Engineer: The target is the chaperone modulator CbpM from Echinicola: MIPEEYISIERLSRLYKVSLTFFEELDDYGLVRFQTVKQLRCVHEDELKRIETIIRLHHELEINTAGIETILHLIKKVENLQEEIQRIQNRLDLYED

The starting nanobody, numbered sequentially along its chain, is: QVQLQESGGGLVQAGGSLRLSCAASERKILRYPMGWFRQAPGREREFLAQIFSFEGVTYYAESVKDRTTISRDNAKNTVYLEMNNLNADDTGIYFCAALNLFSDDDDDEFGYWGQGTQVTVSS

Co-folded model of the target and the binder:
Amino acid sequence: MIPEEYISIERLSRLYKVSLTFFEELDDYGLVRFQTVKQLRCVHEDELKRIETIIRLHHELEINTAGIETILHLIKKVENLQEEIQRIQNRLDLYED
Amino acid sequence: QVQLQESGGGLVQAGGSLRLSCAASERKILRYPMGWFRQAPGREREFLAQIFSFEGVTYYAESVKDRTTISRDNAKNTVYLEMNNLNADDTGIYFCAALNLFSDDDDDEFGYWGQGTQVTVSS
Repeated sequence: MIPEEYISIERLSRLYKVSLTFFEELDDYGLVRFQTVKQLRCVHEDELKRIETIIRLHHELEINTAGIETILHLIKKVENLQEEIQRIQNRLDLYED
Repeated sequence: QVQLQESGGGLVQAGGSLRLSCAASERKILRYPMGWFRQAPGREREFLAQIFSFEGVTYYAESVKDRTTISRDNAKNTVYLEMNNLNADDTGIYFCAALNLFSDDDDDEFGYWGQGTQVTVSS
């Protein structure tokens, strides 16, 4: 019925054992990209890793959605800094014989 | 066609541990939640543990959660079950299973199953 790359939030709610309200909060914070496909609210499979990260933060650490948004922002900053460090190191390697 | 093959079964002494492996035939299994089940003689198949594809979201049956770990190694296309402190009630055939997360929206059951591996716990 829906394309193979998509899964409805109703099915995600059942399989991951989270409420539909949980997904509404993720949408309110802009943490996950949602699409309407065949009149169903869906996510693309590329979002599943991010959704699983959010579920773990929420369930294992009992962090609310606002805290999760902050953590994901900080993770992105760390990743950007790590990329910068690698770029600088690559330039230093060019000066080695 | 997804094929699953369990290994690591056999005879184990009571109080011991088991470590089972489930190898999948295709890399596309990496997109699927994976689970372990068991079936004792004369009983219905029992859910043990489930692991999702990406960040290791896991679920365990209450009866075994304190002594059981499910994990996956996506580079080896393999899912593992580890269970400690075994007793005679743990004897049975252990099955690996996969759920196609992207199938029809109302199909929440595991659709792909391995042959099973026998685990026998001696006293």

Analyst: All structures and binding effects here are inferred by computation rather than observed.

Engineer: Does D105T leave the nanobody binding better or worse than the starting design?

Analyst: Neither; predicted binding is about equal. In the binder's CDR3, Asp105 hydrogen-bonds to the target's Ser8, lies against Arg11 and makes a backbone hydrogen bond with Arg14. Threonine only grazes Arg11, and neighbouring Asp104 loses its backbone bond to that arginine. These contacts appear dispensable, but the starting design remains the running best.

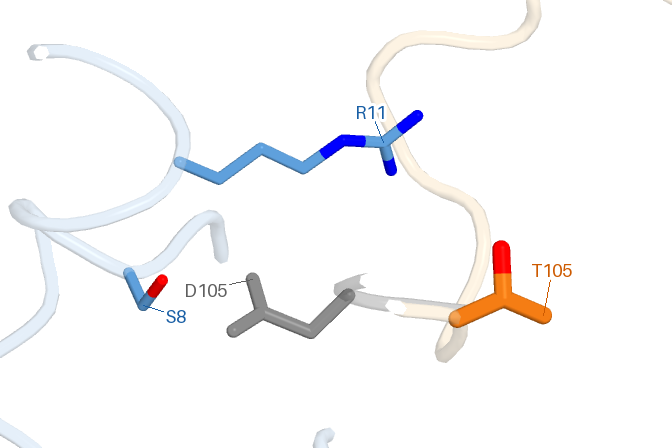
D105T near the target's Ser8 and Arg11, with the old side chain gray, the new one orange and target residues blue. Only one of the repeated predictions is pictured each time, with dashes for its possible hydrogen bonds; the text counts only contacts that most of the models share.

Engineer: Rate Y59N/D107Q/D108F: helps, hurts, or neutral?

Analyst: It is predicted to hurt. Tyr59 in CDR2 rests against the target's Tyr16 and Lys17 and hydrogen-bonds to Tyr16's backbone. In CDR3, Asp107 has a backbone bond with Arg11, and Asp108 forms salt bridges with Arg11 and Arg14. The variant has no reliable placement. Losing a ring and acidic groups could both matter, but their effects can't be separated.

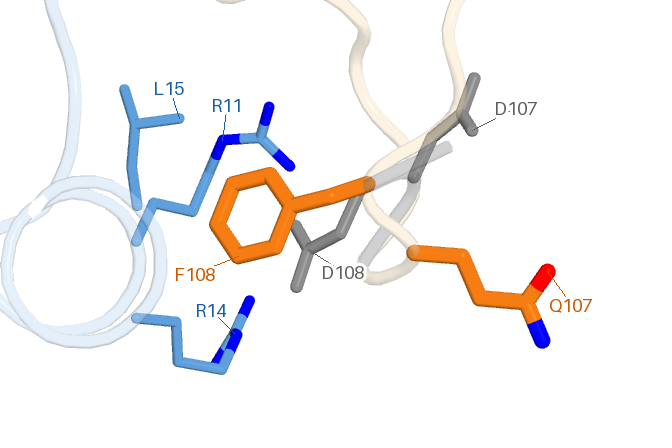
D108F and D107Q beside the target's Arg11, Arg14 and Leu15.

Engineer: Is the L99I/F102M/D108R variant predicted to be the better binder?

Analyst: No, predicted worse, with an uncertain binding mode. All three sit in CDR3: Leu99 touches the target's Leu15, and Phe102 meets Ile7, Glu45 and Leu48. Arginine at 108 would put positive charge beside the target's Arg11 and Arg14. Repulsion is plausible, though the reshaped hydrophobic side chains may contribute.

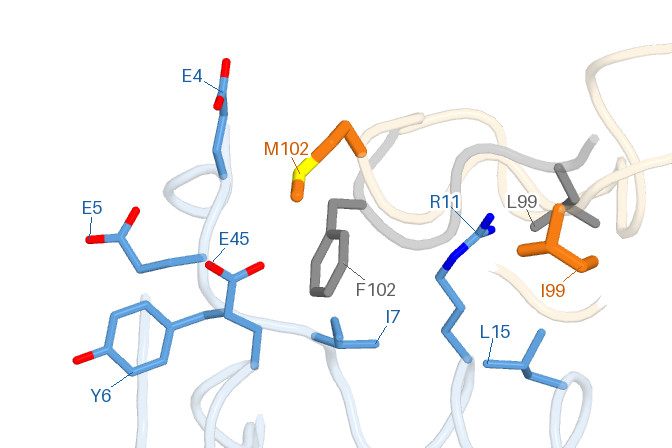
F102M and L99I with target residues including Ile7, Leu15 and Glu45.

Engineer: How does D108Q alone change binding?

Analyst: It is expected to erode binding. The binder's Asp108 pairs with the target's Arg11 and Arg14 while touching Leu15. Glutamine is polar but longer and uncharged, so it cannot make salt bridges, and no convincing complex emerges. This isolated change suggests that aspartate's charge, its compact size or both matter.

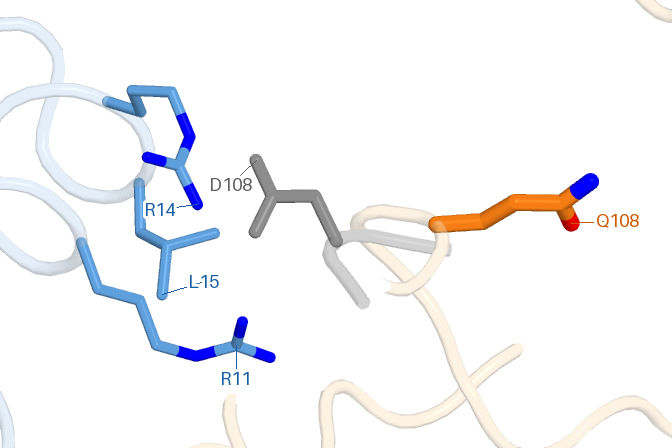
D108Q next to the target's Arg11, Arg14 and Leu15.

Engineer: In which direction does F52R/V57T/D107P shift affinity?

Analyst: Downward, by prediction. In CDR2, Phe52 covers the target's Leu15 and Tyr16, and Val57 lies against Glu52, Ile55 and Arg56. The changes add charge and polarity there, while proline restricts the CDR3 backbone where Asp107 bonds to Arg11. Any of them could explain why the variant's position is unresolved.

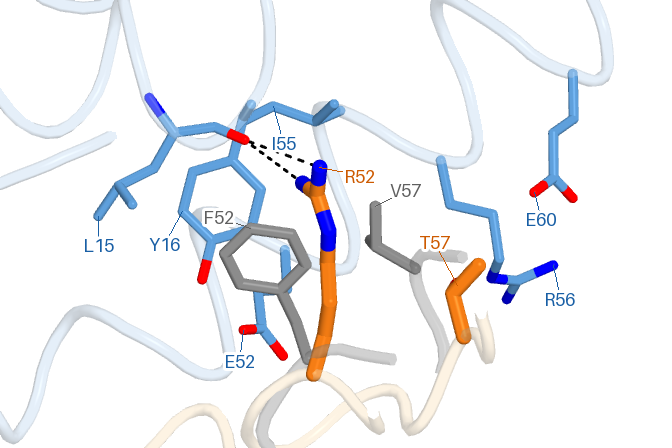
F52R and V57T among the target's Leu15, Tyr16, Glu52, Ile55 and Arg56.

Engineer: Does S103G/D104N/D108E bind better or worse than the running best?

Analyst: Worse in the prediction, with no dependable arrangement. Ser103, Asp104 and Asp108 in CDR3 all engage the target's Arg11. Glycine removes serine's hydroxyl, asparagine removes a charge, and glutamate keeps a charge but extends its reach. Retaining an acid at 108 is not enough in this combination, though glutamate itself may not be responsible.

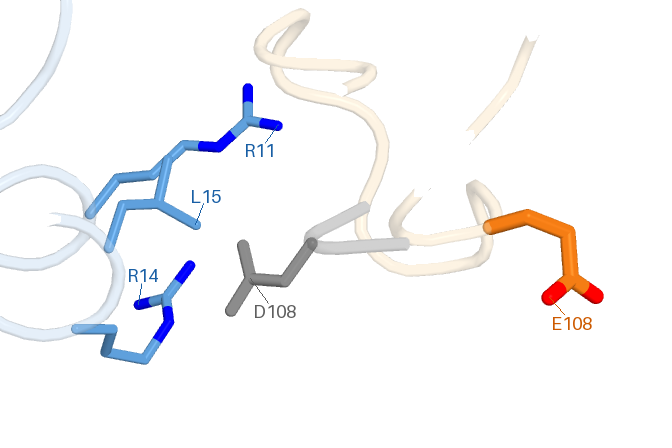
D108E, with the variant laid onto the earlier design's pose, near the target's Arg11, Arg14 and Leu15.

Engineer: Would you call F54R helpful, harmful or neutral?

Analyst: Harmful, as modelled. Phe54 in CDR2 lies along a target helix, against Leu48, Lys49 and Glu52, and makes a backbone bond with Glu52. Arginine might seem suited to that glutamate, yet the variant finds no clear seat. The ring probably works by covering leucine and the nonpolar stems of the charged residues.

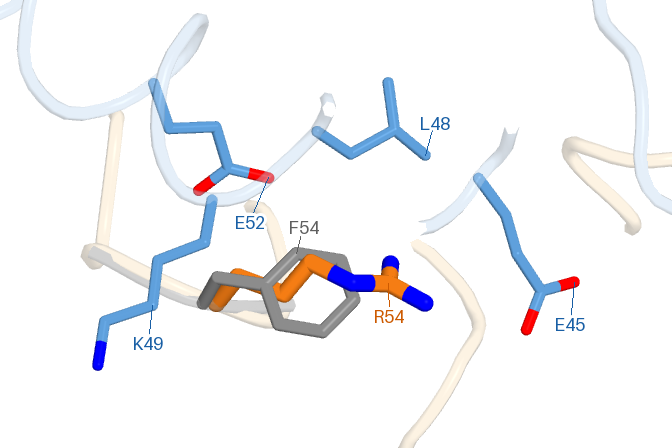
F54R beside the target's Glu45, Leu48, Lys49 and Glu52.

Engineer: Is D108Y predicted to make a better binder?

Analyst: No, a worse one. Tyrosine could in principle stack against the target's arginines or Leu15, but no trustworthy placement supports that. Like glutamine, it is larger than aspartate and gives up the salt bridges to Arg11 and Arg14, strengthening the case for a small acid here.

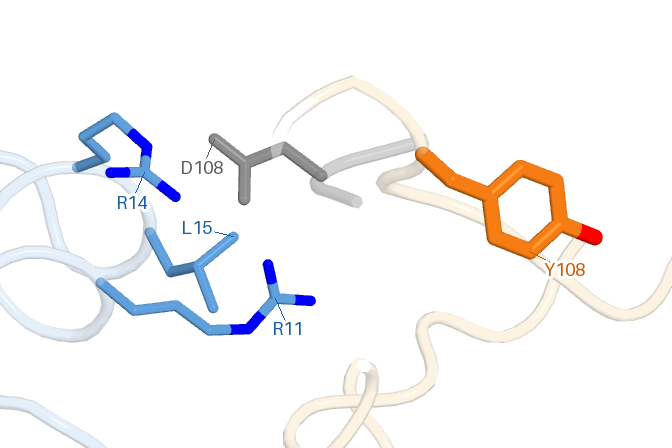
D108Y with the target's Arg11, Arg14 and Leu15.

Engineer: Briefly, what does F52K do to binding?

Analyst: It weakens predicted binding and leaves the complex poorly defined. The binder's Phe52 shields the target's Leu15 and Tyr16. Lysine brings a charged tip to that largely nonpolar patch, where shedding water would probably be costly. The earlier design with arginine here fits that reading.

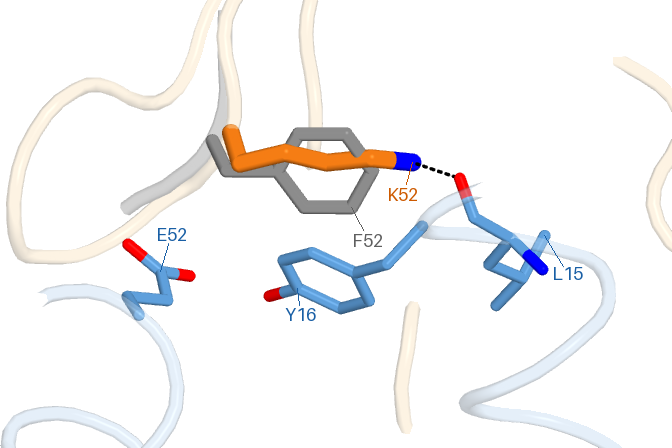
F52K near the target's Leu15, Tyr16 and Glu52.

Engineer: Which way does V57N move affinity?

Analyst: Down; affinity is expected to drop. The binder's Val57 fits against the target's Ile55, between Glu52 and Arg56. Asparagine is similar in size but polar, and the modelled docking becomes unreliable. Despite the charged neighbours, this spot seems to favor nonpolar contact.

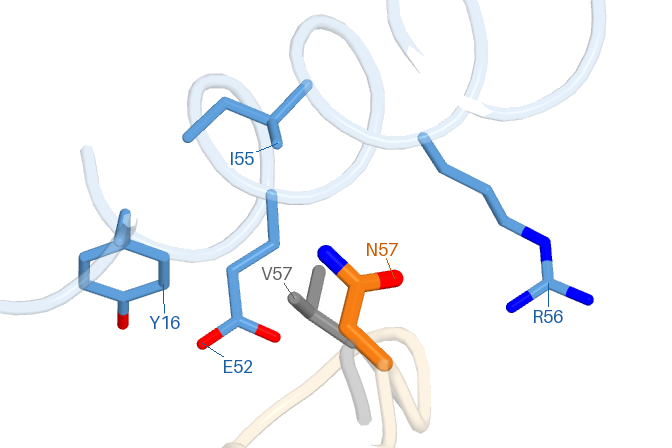
V57N among the target's Tyr16, Glu52, Ile55 and Arg56.

Engineer: Does F54W/E55K/D104S come out better or worse than the running best?

Analyst: Predicted worse, without a settled position. Tryptophan enlarges the CDR2 ring beside the target's Leu48. Glu55 touches Lys49, Glu52 and Thr53 and has backbone bonds with Glu52 and Arg56, so lysine reverses a charge near basic target residues. Serine removes a CDR3 acid near Arg11. No single change can be blamed.

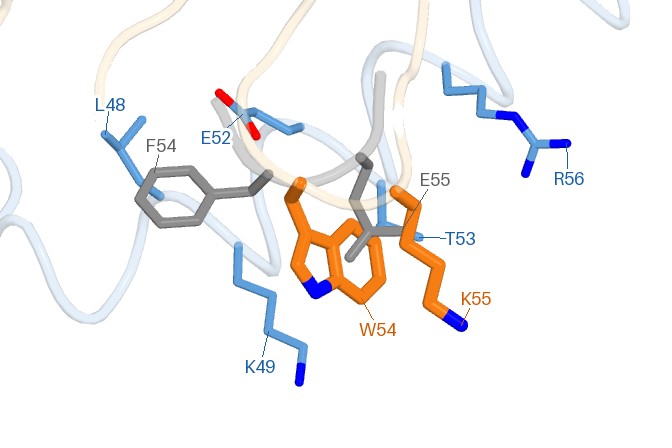
F54W and E55K along the target's Leu48, Lys49, Glu52, Thr53 and Arg56.

Engineer: Does L101Y help, hurt or do neither?

Analyst: It hurts predicted binding. Leu101 in CDR3 nestles between the target's Ile7 and Leu15, with a backbone bond to Arg11. With tyrosine, no credible fit is found. Its rigid ring and hydroxyl may be too bulky or polar for that space.

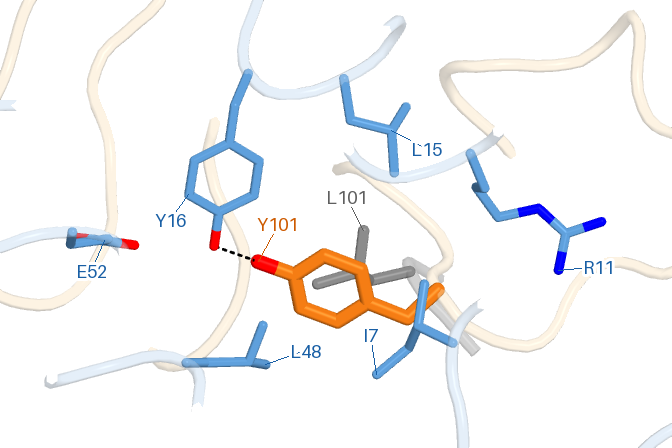
L101Y surrounded by the target's Ile7, Arg11, Leu15, Tyr16, Leu48 and Glu52.

Engineer: Is the G56I variant predicted to be the better binder?

Analyst: Yes, predicted better, and it becomes the running best. Gly56 in CDR2 only brushes the target's Glu52 and Arg56, whereas isoleucine presses against both and Lys49. Neighbouring Glu55 gives up its contacts with Lys49 and Glu52, while Lys28 and Arg31 in CDR1 gain salt bridges to the target's Glu4. Covering more of the helix probably helps, and the new ion pairs may too.

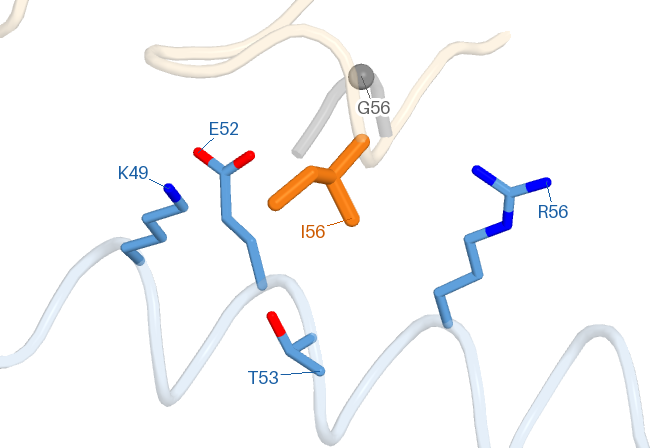
G56I beside the target's Lys49, Glu52, Thr53 and Arg56.

Engineer: With Ile56 in place, how does F52L change binding?

Analyst: It erodes predicted binding severely, so the running best keeps phenylalanine. Leucine is also hydrophobic, yet the variant has no well-supported position on the target. Its shorter, branched shape may fit Leu15 and Tyr16 poorly, although the contacts don't explain so large a loss.

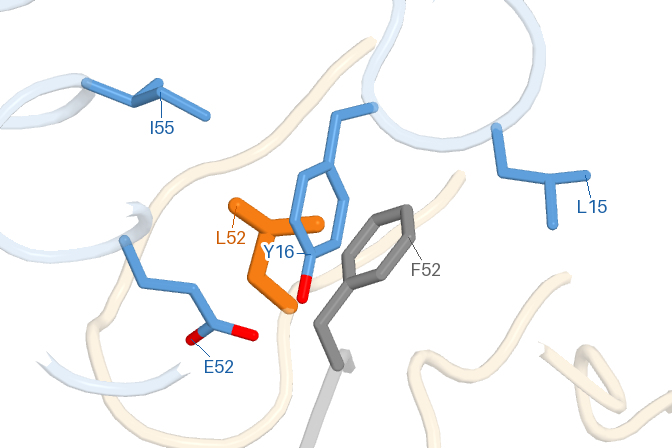
F52L with the target's Leu15, Tyr16, Glu52 and Ile55.

Engineer: In which direction does P33I shift affinity?

Analyst: Upward; affinity is predicted to rise, and this change is carried forward too. Pro33 in CDR1 has no consistent target contact, while isoleucine reaches Leu15. The binder's Lys28 also switches its salt bridge from the target's Glu4 to Glu45. Fuller burial of Leu15 is a likely reason, though replacing proline may also alter the loop.

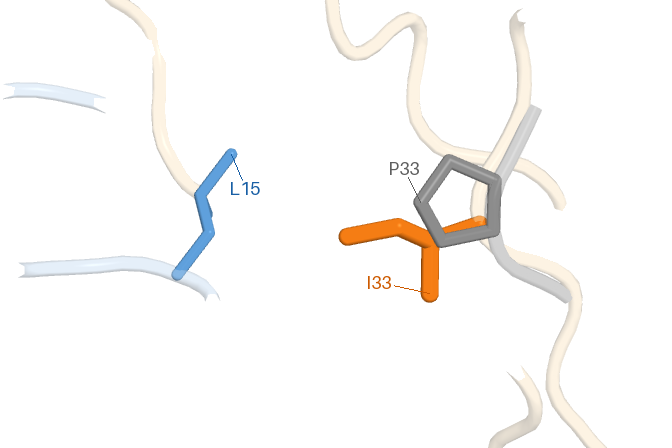
P33I beside the target's Leu15.

Engineer: Does F52M/T58A/L101M bind better or worse than the running best?

Analyst: Better by prediction, so all three changes stay. Met52 preserves contact with the target's Leu15 and Tyr16. Met101 keeps what leucine has in the running best: Ile7, Leu15, Tyr16, Leu48 and the backbone bond to Arg11. Position 58 in CDR2 has no lasting target contact either way.

Elsewhere, the binder's Ser103 gains a hydrogen bond to Arg11, Val57 loses contact with Tyr16, and Asp104 loses a bond to Ile2's backbone. Flexible, unbranched methionines may fit more snugly, but the contacts don't clearly explain the gain, and no change earns individual credit.

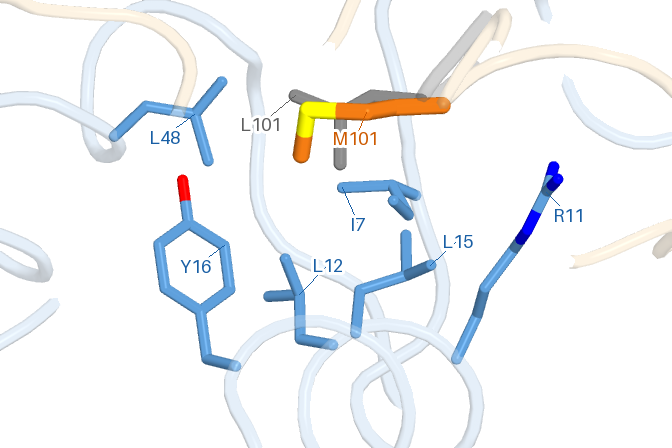
L101M among the target's Ile7, Arg11, Leu12, Leu15, Tyr16 and Leu48.

Engineer: Which design is best overall?

Analyst: The one carrying P33I/F52M/G56I/T58A/L101M. It is predicted to bind far better than the start, with a confidently modelled interface. Its sequence is: QVQLQESGGGLVQAGGSLRLSCAASERKILRYIMGWFRQAPGREREFLAQIMSFEIVAYYAESVKDRTTISRDNAKNTVYLEMNNLNADDTGIYFCAALNMFSDDDDDEFGYWGQGTQVTVSS

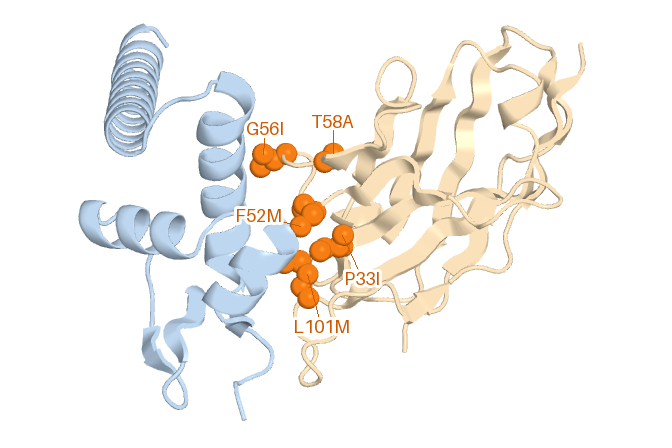
The whole final complex, with the target pale blue, the binder pale orange and side chains that differ from the start as orange spheres.

Engineer: What does this target want from a binder?

Analyst: The predictions favor nonpolar cover for the target's Ile7, Leu15, Tyr16 and Leu48, supplied by the binder's Ile33, Met52, Leu99, Met101 and Phe102. Shape matters: phenylalanine or, in the final combination, methionine serves at 52, and leucine or methionine at 101. Along the target helix from Leu48 to Arg56, they favor hydrophobic side chains such as Phe54, Ile56 and Val57.

They also favor aspartate at binder position 108, facing the target's Arg11 and Arg14. In the final model, Asp106 joins those salt bridges and the CDR3 backbone hydrogen-bonds to Arg11, while the binder's basic Lys28 and Arg31 pair with the target's Glu45, and Arg31 with Glu4 as well. Position 105 tolerates threonine.

The predictions argue against lysine or leucine at 52, arginine at 54, asparagine at 57, tyrosine at 101, and larger uncharged replacements for Asp108.